The target was an Acinetobacter protein containing a surface-adhesin protein E-like domain, and the sequence used may cover just one domain. Its binding site combined strands bearing aromatic and aliphatic side chains, loops rich in charged residues, and part of a helix.

Target sequence: MNNKFLIHCSVLFALSVPLSHGANWTAVSIKDDHSLYYDEESIKIVNGDTNLKQVWQKVIFRIDTENTRKNDYMLSLEYFNCEDGKRALKKLYIYNANRTLKYNFTHEKLKFEDIVPESFSEIVFKSVCLKA

The binder was a nanobody, numbered here sequentially along the chain rather than by an antibody scheme.

Starting sequence: QVQLQESGGGLVQPGGSLRLSCAASGFTVDDYGMSWVRQAPGEGREWVSSIDYGTDDTYYADSVKGRFTIARDNVKNTLYLLMDSLKSDDTAVYYCARPDSNTRLFSISWGQGTQVTVSS

In silico complex, binder last:
Amino acid sequence: MNNKFLIHCSVLFALSVPLSHGANWTAVSIKDDHSLYYDEESIKIVNGDTNLKQVWQKVIFRIDTENTRKNDYMLSLEYFNCEDGKRALKKLYIYNANRTLKYNFTHEKLKFEDIVPESFSEIVFKSVCLKA
Amino acid sequence: QVQLQESGGGLVQPGGSLRLSCAASGFTVDDYGMSWVRQAPGEGREWVSSIDYGTDDTYYADSVKGRFTIARDNVKNTLYLLMDSLKSDDTAVYYCARPDSNTRLFSISWGQGTQVTVSS
């Protein structure tokens, strides 16, 4: 194993313990400023609609940015509509390198929006929906 | 343009209360999950509280649970943090925040912050 990434959270940083995991993260972009992954085993069809898929993705920030420090990482649960090319963010967590939770939110109601070209979401969308 | 302006900070004695406000422009506060984050002197930013997009479910860090309340007023387009039973550990600059992960790189919009100082 088990690098499966169990992301749960709500909230309590004491409870955000080792979500750890070593998930089966598939790398889809490794650059000087970031590393981007998705968890292929987390892909699920939503509500029986084969065009609507959810997936966990991870970004490791490799440099300081306005909002993050080097080696901070972001985990997000994305919904993709493979038919119309839209995405919605369901959950987002940001941790520092030692796994302290820096930022957290959840969207119970999904807001589907156009995917921004060259964004992290577009790269993952292509792997999840297009397999090209 | 997305803008966030925090206010309502100040000096307060332990056990006191404050209400922080975050006036938003360029978007509506009920269209996004919103958060409060604080930064104590010499430390990194620490998540405090969030309110969900669409359902208004609320979440709190253990250190503030039961003492702080996050709320929003969609008519005034404003996010609030009601802080009760304040302690010296709550001394920090408080920021409201809106994430936007649908950009080329991850982005968070922050305000300039409002200082809360709890001391006797």

Each variant was made from the incumbent, the best design so far, and compared with it. All structures and changes in binding were computed, not measured.

## Variant 1: P99F

Pro99, in the binder's CDR3, rested against target Phe105. Replacing it with phenylalanine was predicted to stabilize the complex, and this variant became the incumbent.

The new ring reached target Leu89, Leu92 and Tyr103 as well as Phe105, probably covering a hydrophobic patch that proline had left underused. The pose also shifted, with new hydrogen bonds from binder Ser35 to target Tyr103 and binder Asp52 to target His107.

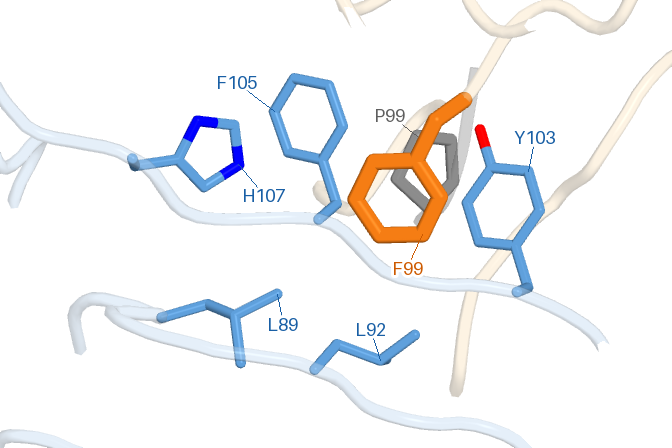
P99F, with the old side chain in gray, the new one in orange, and target Leu89, Leu92, Tyr103, Phe105 and His107 in blue. Dashes in these pictures mark polar contacts in a single prediction; only those that persist from model to model count as bonds in the text.

## Variant 2: F99W

Tryptophan replaced binder Phe99 on that same patch. The variant was expected to bind far more weakly than the incumbent. It could not be placed reliably on the target, perhaps because the larger ring system did not fit.

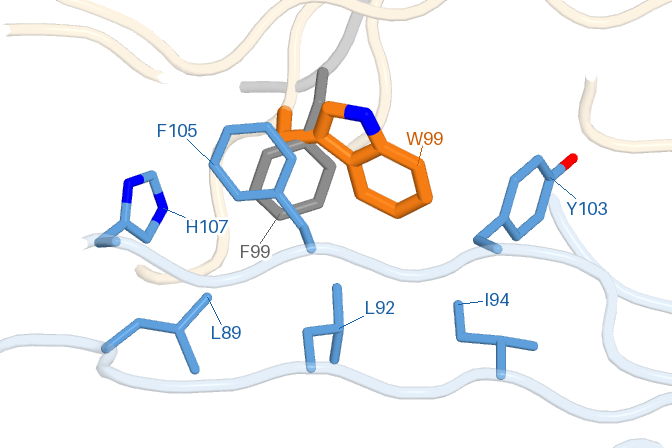
F99W among target Leu89, Leu92, Ile94, Tyr103 and Phe105.

## Variant 3: F99S

Binder Phe99, nestled against the target's leucines and aromatic rings, became serine. Predicted binding weakened. Serine only grazed target Leu92 and Phe105, suggesting that a small polar group left the patch unfilled.

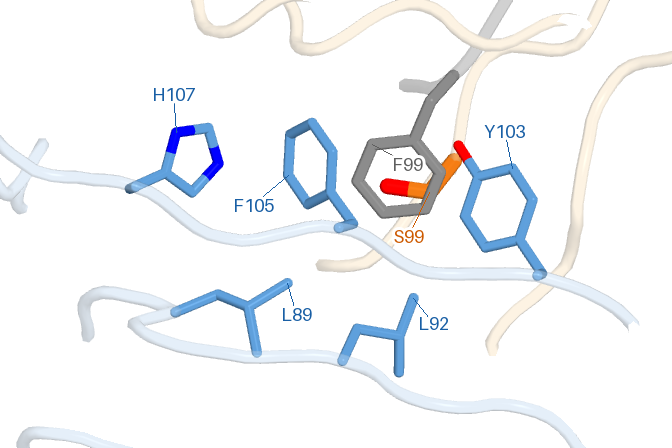
F99S beside target Leu89, Leu92, Tyr103 and Phe105.

## Variant 4: G33L

Gly33 in CDR1 lay just within reach of target Phe105. With leucine there, the modelled interaction weakened sharply, and no dependable pose emerged. Glycine has no side chain, so it may have allowed a close approach that leucine blocked.

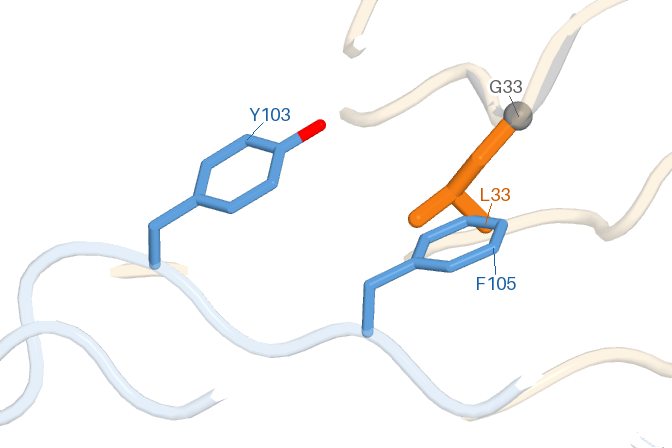
G33L laid onto the earlier design's pose, near target Tyr103 and Phe105.

## Variant 5: D52K

Asp52 in CDR2 touched target Phe105 and hydrogen-bonded to target His107 and the Glu108 backbone. For lysine, the prediction was greatly reduced binding.

The variant's placement was uncertain. A positive charge might look attractive near a glutamate, but the lysine side chain cannot accept hydrogen bonds as aspartate does, which probably mattered more.

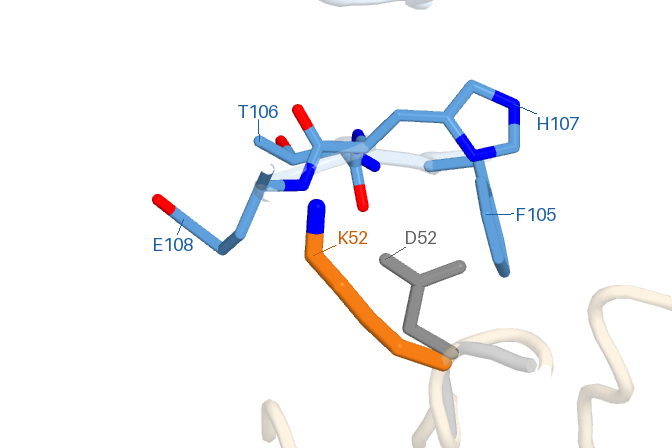
D52K laid onto the earlier design's pose, by target Phe105, Thr106, His107 and Glu108.

## Variant 6: R104V

Arg104 in CDR3 leaned on target Val116 and formed a salt bridge with target Glu118. The valine variant was about level with the incumbent in predicted binding, so arginine stayed.

Valine merely skimmed the target from Val116 to Phe120, while binder Ser101 gained a hydrogen bond to target Arg87. The salt bridge may have been worth little, or the new bond may have offset its loss.

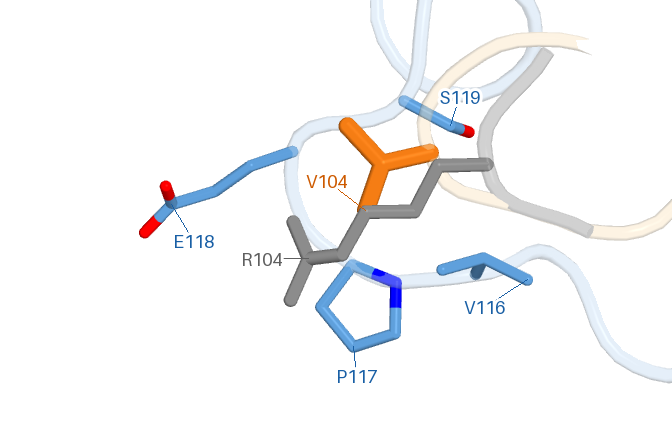
R104V alongside target Val116, Pro117, Glu118 and Ser119.

## Variant 7: F106I

Phe106 in CDR3 contacted target Phe61, Asn67, Met74 and Ile94. Changing it to isoleucine was predicted to destabilize the complex.

Isoleucine kept target Phe61 and Met74 but lost Asn67 and Ile94. Its shape, branched close to the backbone, may have suited this surface poorly.

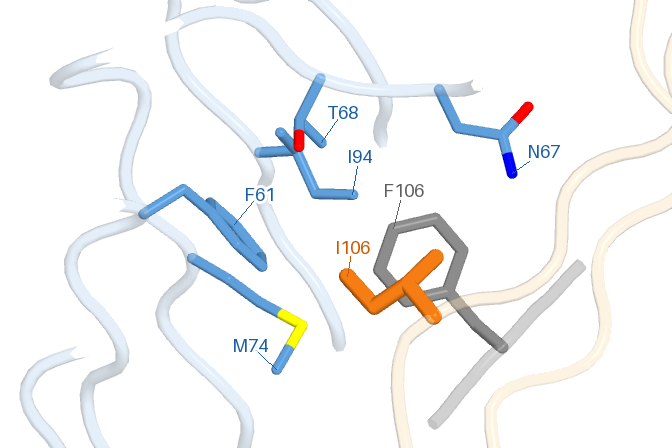
F106I with target Phe61, Asn67, Met74 and Ile94.

## Variant 8: D52I

Isoleucine replaced binder Asp52, the hydrogen-bonding partner of target His107 and the Glu108 backbone. Much weaker binding was expected, and the modelling gave no trustworthy pose. Together with the lysine result, this suggested a need for a short hydrogen-bond acceptor.

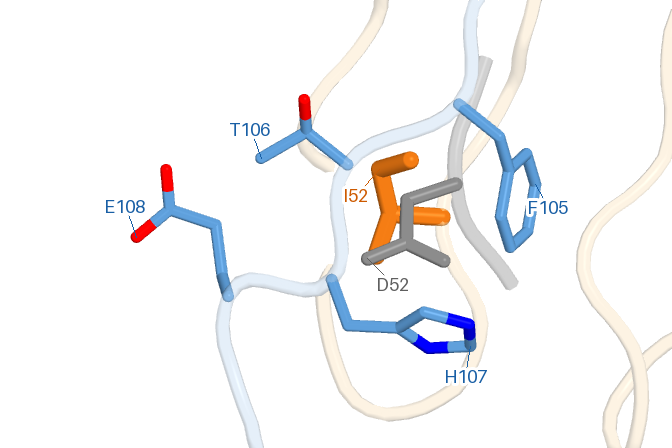
D52I near target Phe105, Thr106, His107 and Glu108.

## Variant 9: L105R

Leu105 in CDR3 sat against target Phe61, Met74 and Phe120. With arginine in its place, predicted binding improved, and L105R joined P99F in the incumbent.

Arginine stayed against target Phe120 and added a hydrogen bond to the backbone of target Glu118. Its long stem and polar tip plausibly suited this border between hydrophobic and polar surface. Elsewhere, binder Ser101 gained a hydrogen bond to target Arg87, while binder Phe99 eased off target Phe105.

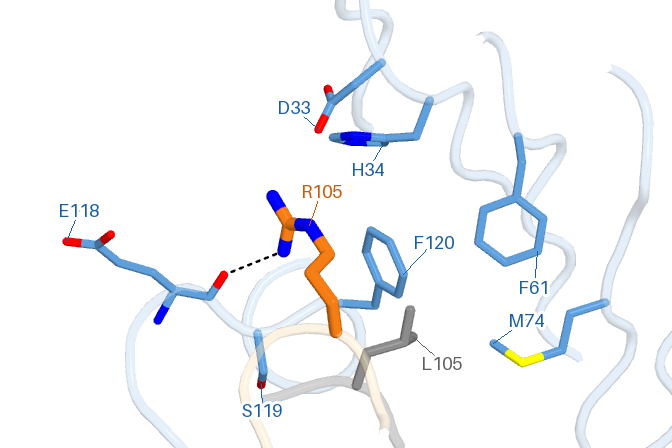
L105R among target Phe61, Met74, Glu118 and Phe120.

## Variant 10: G33V

Binder Gly33, now brushing target Tyr103 and Phe105, became valine. The nanobody's hold on the target was predicted to weaken greatly.

Valine made contact with target Phe105 and His107, but binder Trp47 lost its backbone hydrogen bonds to target Leu101 and Lys102. As with leucine, added bulk probably disturbed the wider fit.

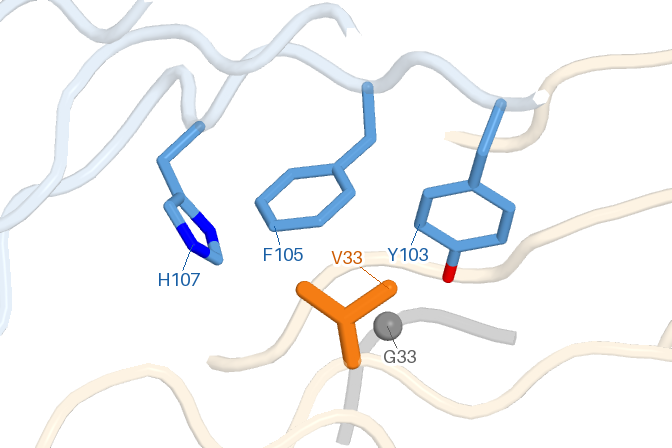
G33V facing target Tyr103, Phe105 and His107.

## Variant 11: I108Y

Ile108 in CDR3 lay against target Asn67 and Tyr103. The prediction for tyrosine was a large drop in binding.

Tyrosine touched the same partners, but binder Arg45 and Trp47 lost backbone hydrogen bonds to target Asn96 and Leu101, respectively. The bigger ring may have nudged the framework away.

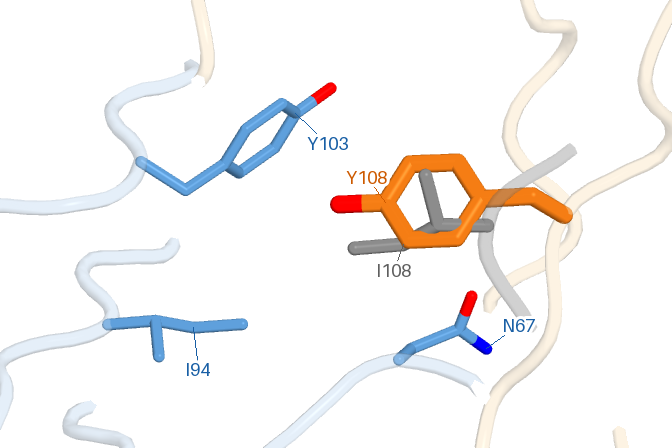
I108Y beside target Asn67, Ile94 and Tyr103.

## Variant 12: Y53L

Tyr53 in CDR2 touched target His107 and Lys111 and hydrogen-bonded to the backbone of target Lys109. The leucine variant was predicted to bind more loosely than the incumbent. Leucine retained only target His107, presumably lacking the reach and the hydroxyl to engage the rest of the loop.

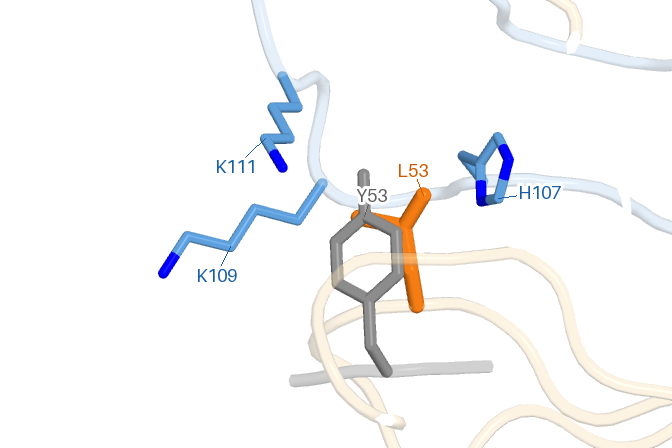
Y53L with target His107, Lys109 and Lys111.

## Variant 13: S35V

Ser35 in CDR1 sat against target Tyr103 and hydrogen-bonded to it. Valine there destabilized the modelled complex.

It contacted target Phe105 instead, and the binder's framework lost hydrogen bonds to target Asn96 and Lys102. Both the missing hydroxyl and the extra bulk could have contributed.

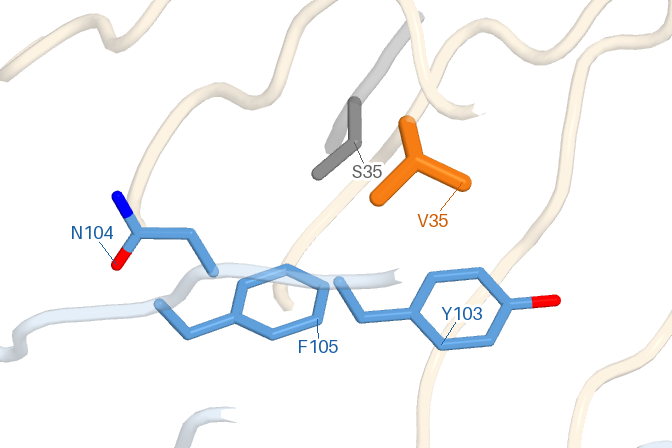
S35V next to target Tyr103, Asn104 and Phe105.

## Variant 14: F99L

Binder Phe99, now touching target Leu89, Leu92 and Tyr103, became leucine. The variant was expected to bind about as tightly as the incumbent, which kept its place.

Leucine covered target Leu92, Tyr103 and Phe105. Alongside the proline, serine and tryptophan results, this suggested that suitable hydrophobic bulk mattered more than aromaticity.

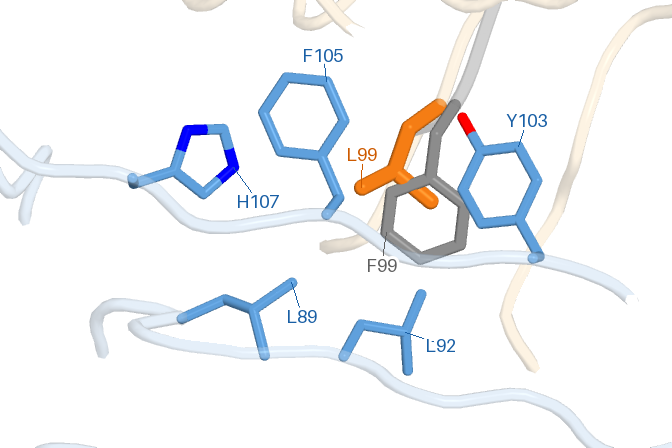
F99L among target Leu89, Leu92, Tyr103 and Phe105.

## Variant 15: A97M

Ala97 in CDR3 made only glancing contact with target Tyr103. With methionine, computed binding weakened.

Methionine pressed against target Tyr103 and Phe105, but the hydrogen bonds from binder Ser35 to target Tyr103 and binder Arg45 to target Asn96 disappeared. The longer side chain probably crowded its neighbours.

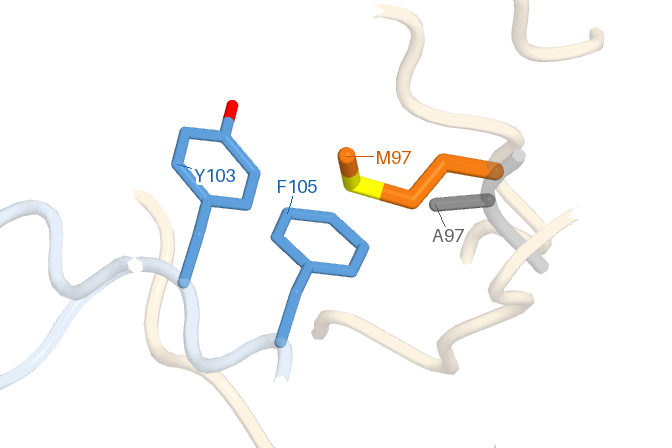
A97M near target Tyr103 and Phe105.

## Variant 16: F106L

Leucine replaced binder Phe106, which still contacted target Phe61, Asn67, Met74 and Ile94. The interaction was predicted to strengthen greatly, and the edit was carried forward.

Leucine gave up target Phe61 and Met74 but kept Asn67 and Ile94, the reverse of isoleucine in the earlier incumbent. Its backbone also hydrogen-bonded to target Asn67, while binder Phe99 and Trp110 gained packing against target Phe105 and Tyr103, respectively. Being smaller than phenylalanine and branching farther out than isoleucine, it may have let the loop settle more snugly.

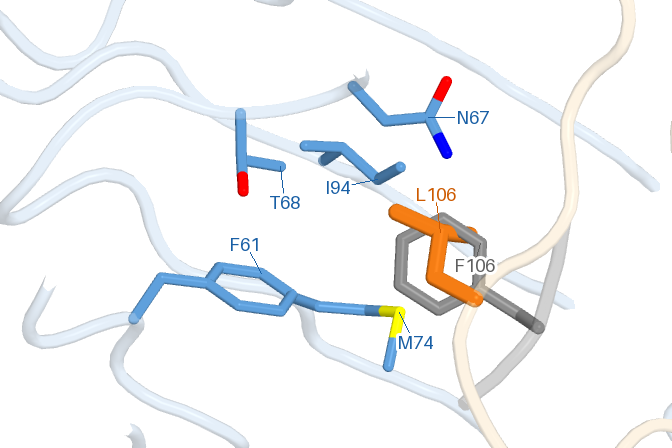
F106L with target Phe61, Asn67, Met74 and Ile94.

## Variant 17: S101V

Ser101 in CDR3 hydrogen-bonded through its backbone to target Arg87. Valine was predicted to reduce binding severely, so the incumbent stood.

Valine met target Met74, the pose shifted, and hydrogen bonds to target Tyr103, Asn96 and Leu101 were lost. A branched hydrophobic side chain may have drawn CDR3 into a position that suited the rest of the interface poorly.

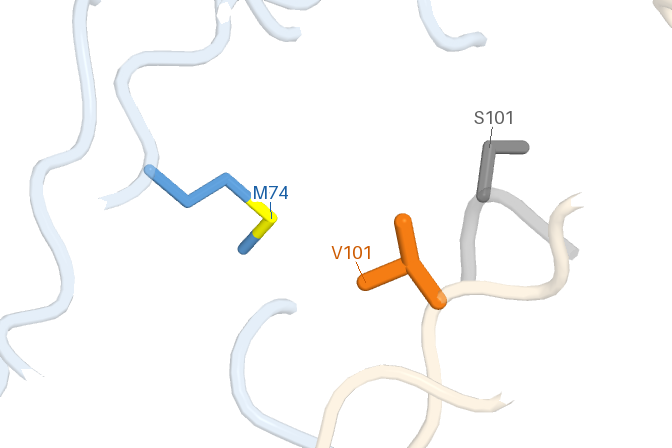
S101V near target Met74, with the old binder laid onto the new pose.

## What the predictions favored

The best design carried P99F, L105R and F106L. It was predicted to bind far better than the start, and its interface was modelled with confidence.

Final sequence: QVQLQESGGGLVQPGGSLRLSCAASGFTVDDYGMSWVRQAPGEGREWVSSIDYGTDDTYYADSVKGRFTIARDNVKNTLYLLMDSLKSDDTAVYYCARFDSNTRRLSISWGQGTQVTVSS

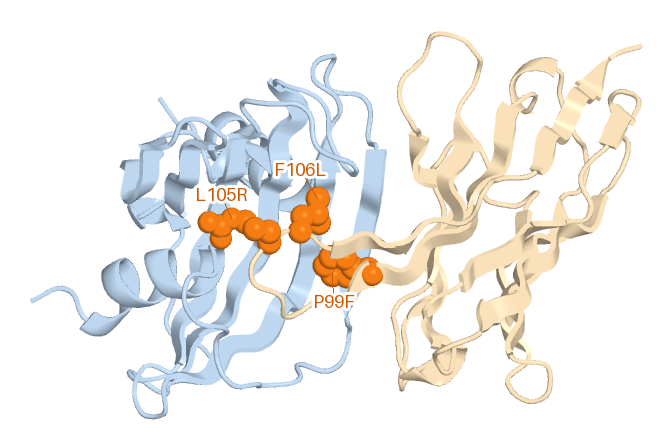
The final complex, with the target in pale blue, the binder in pale orange, and the side chains changed by P99F, L105R and F106L as orange spheres.

In CDR3, the predictions favored phenylalanine or leucine at position 99 against the target's hydrophobic strands, with serine apparently too small and tryptophan too large. They preferred leucine at binder position 106, beside target Asn67 and Ile94, and arginine over leucine at binder position 105, beside target Glu118 and Phe120. The salt bridge from binder Arg104 appeared dispensable.

The predictions also favored keeping the binder's polar side chains at Ser35, Asp52, Tyr53 and Ser101, where every replacement tried fared worse. They disfavored extra bulk at binder Gly33, Ala97 and Ile108, all close to target Tyr103. Larger residues there sometimes added local contacts, but wherever a reliable pose emerged, the framework lost backbone hydrogen bonds to the target.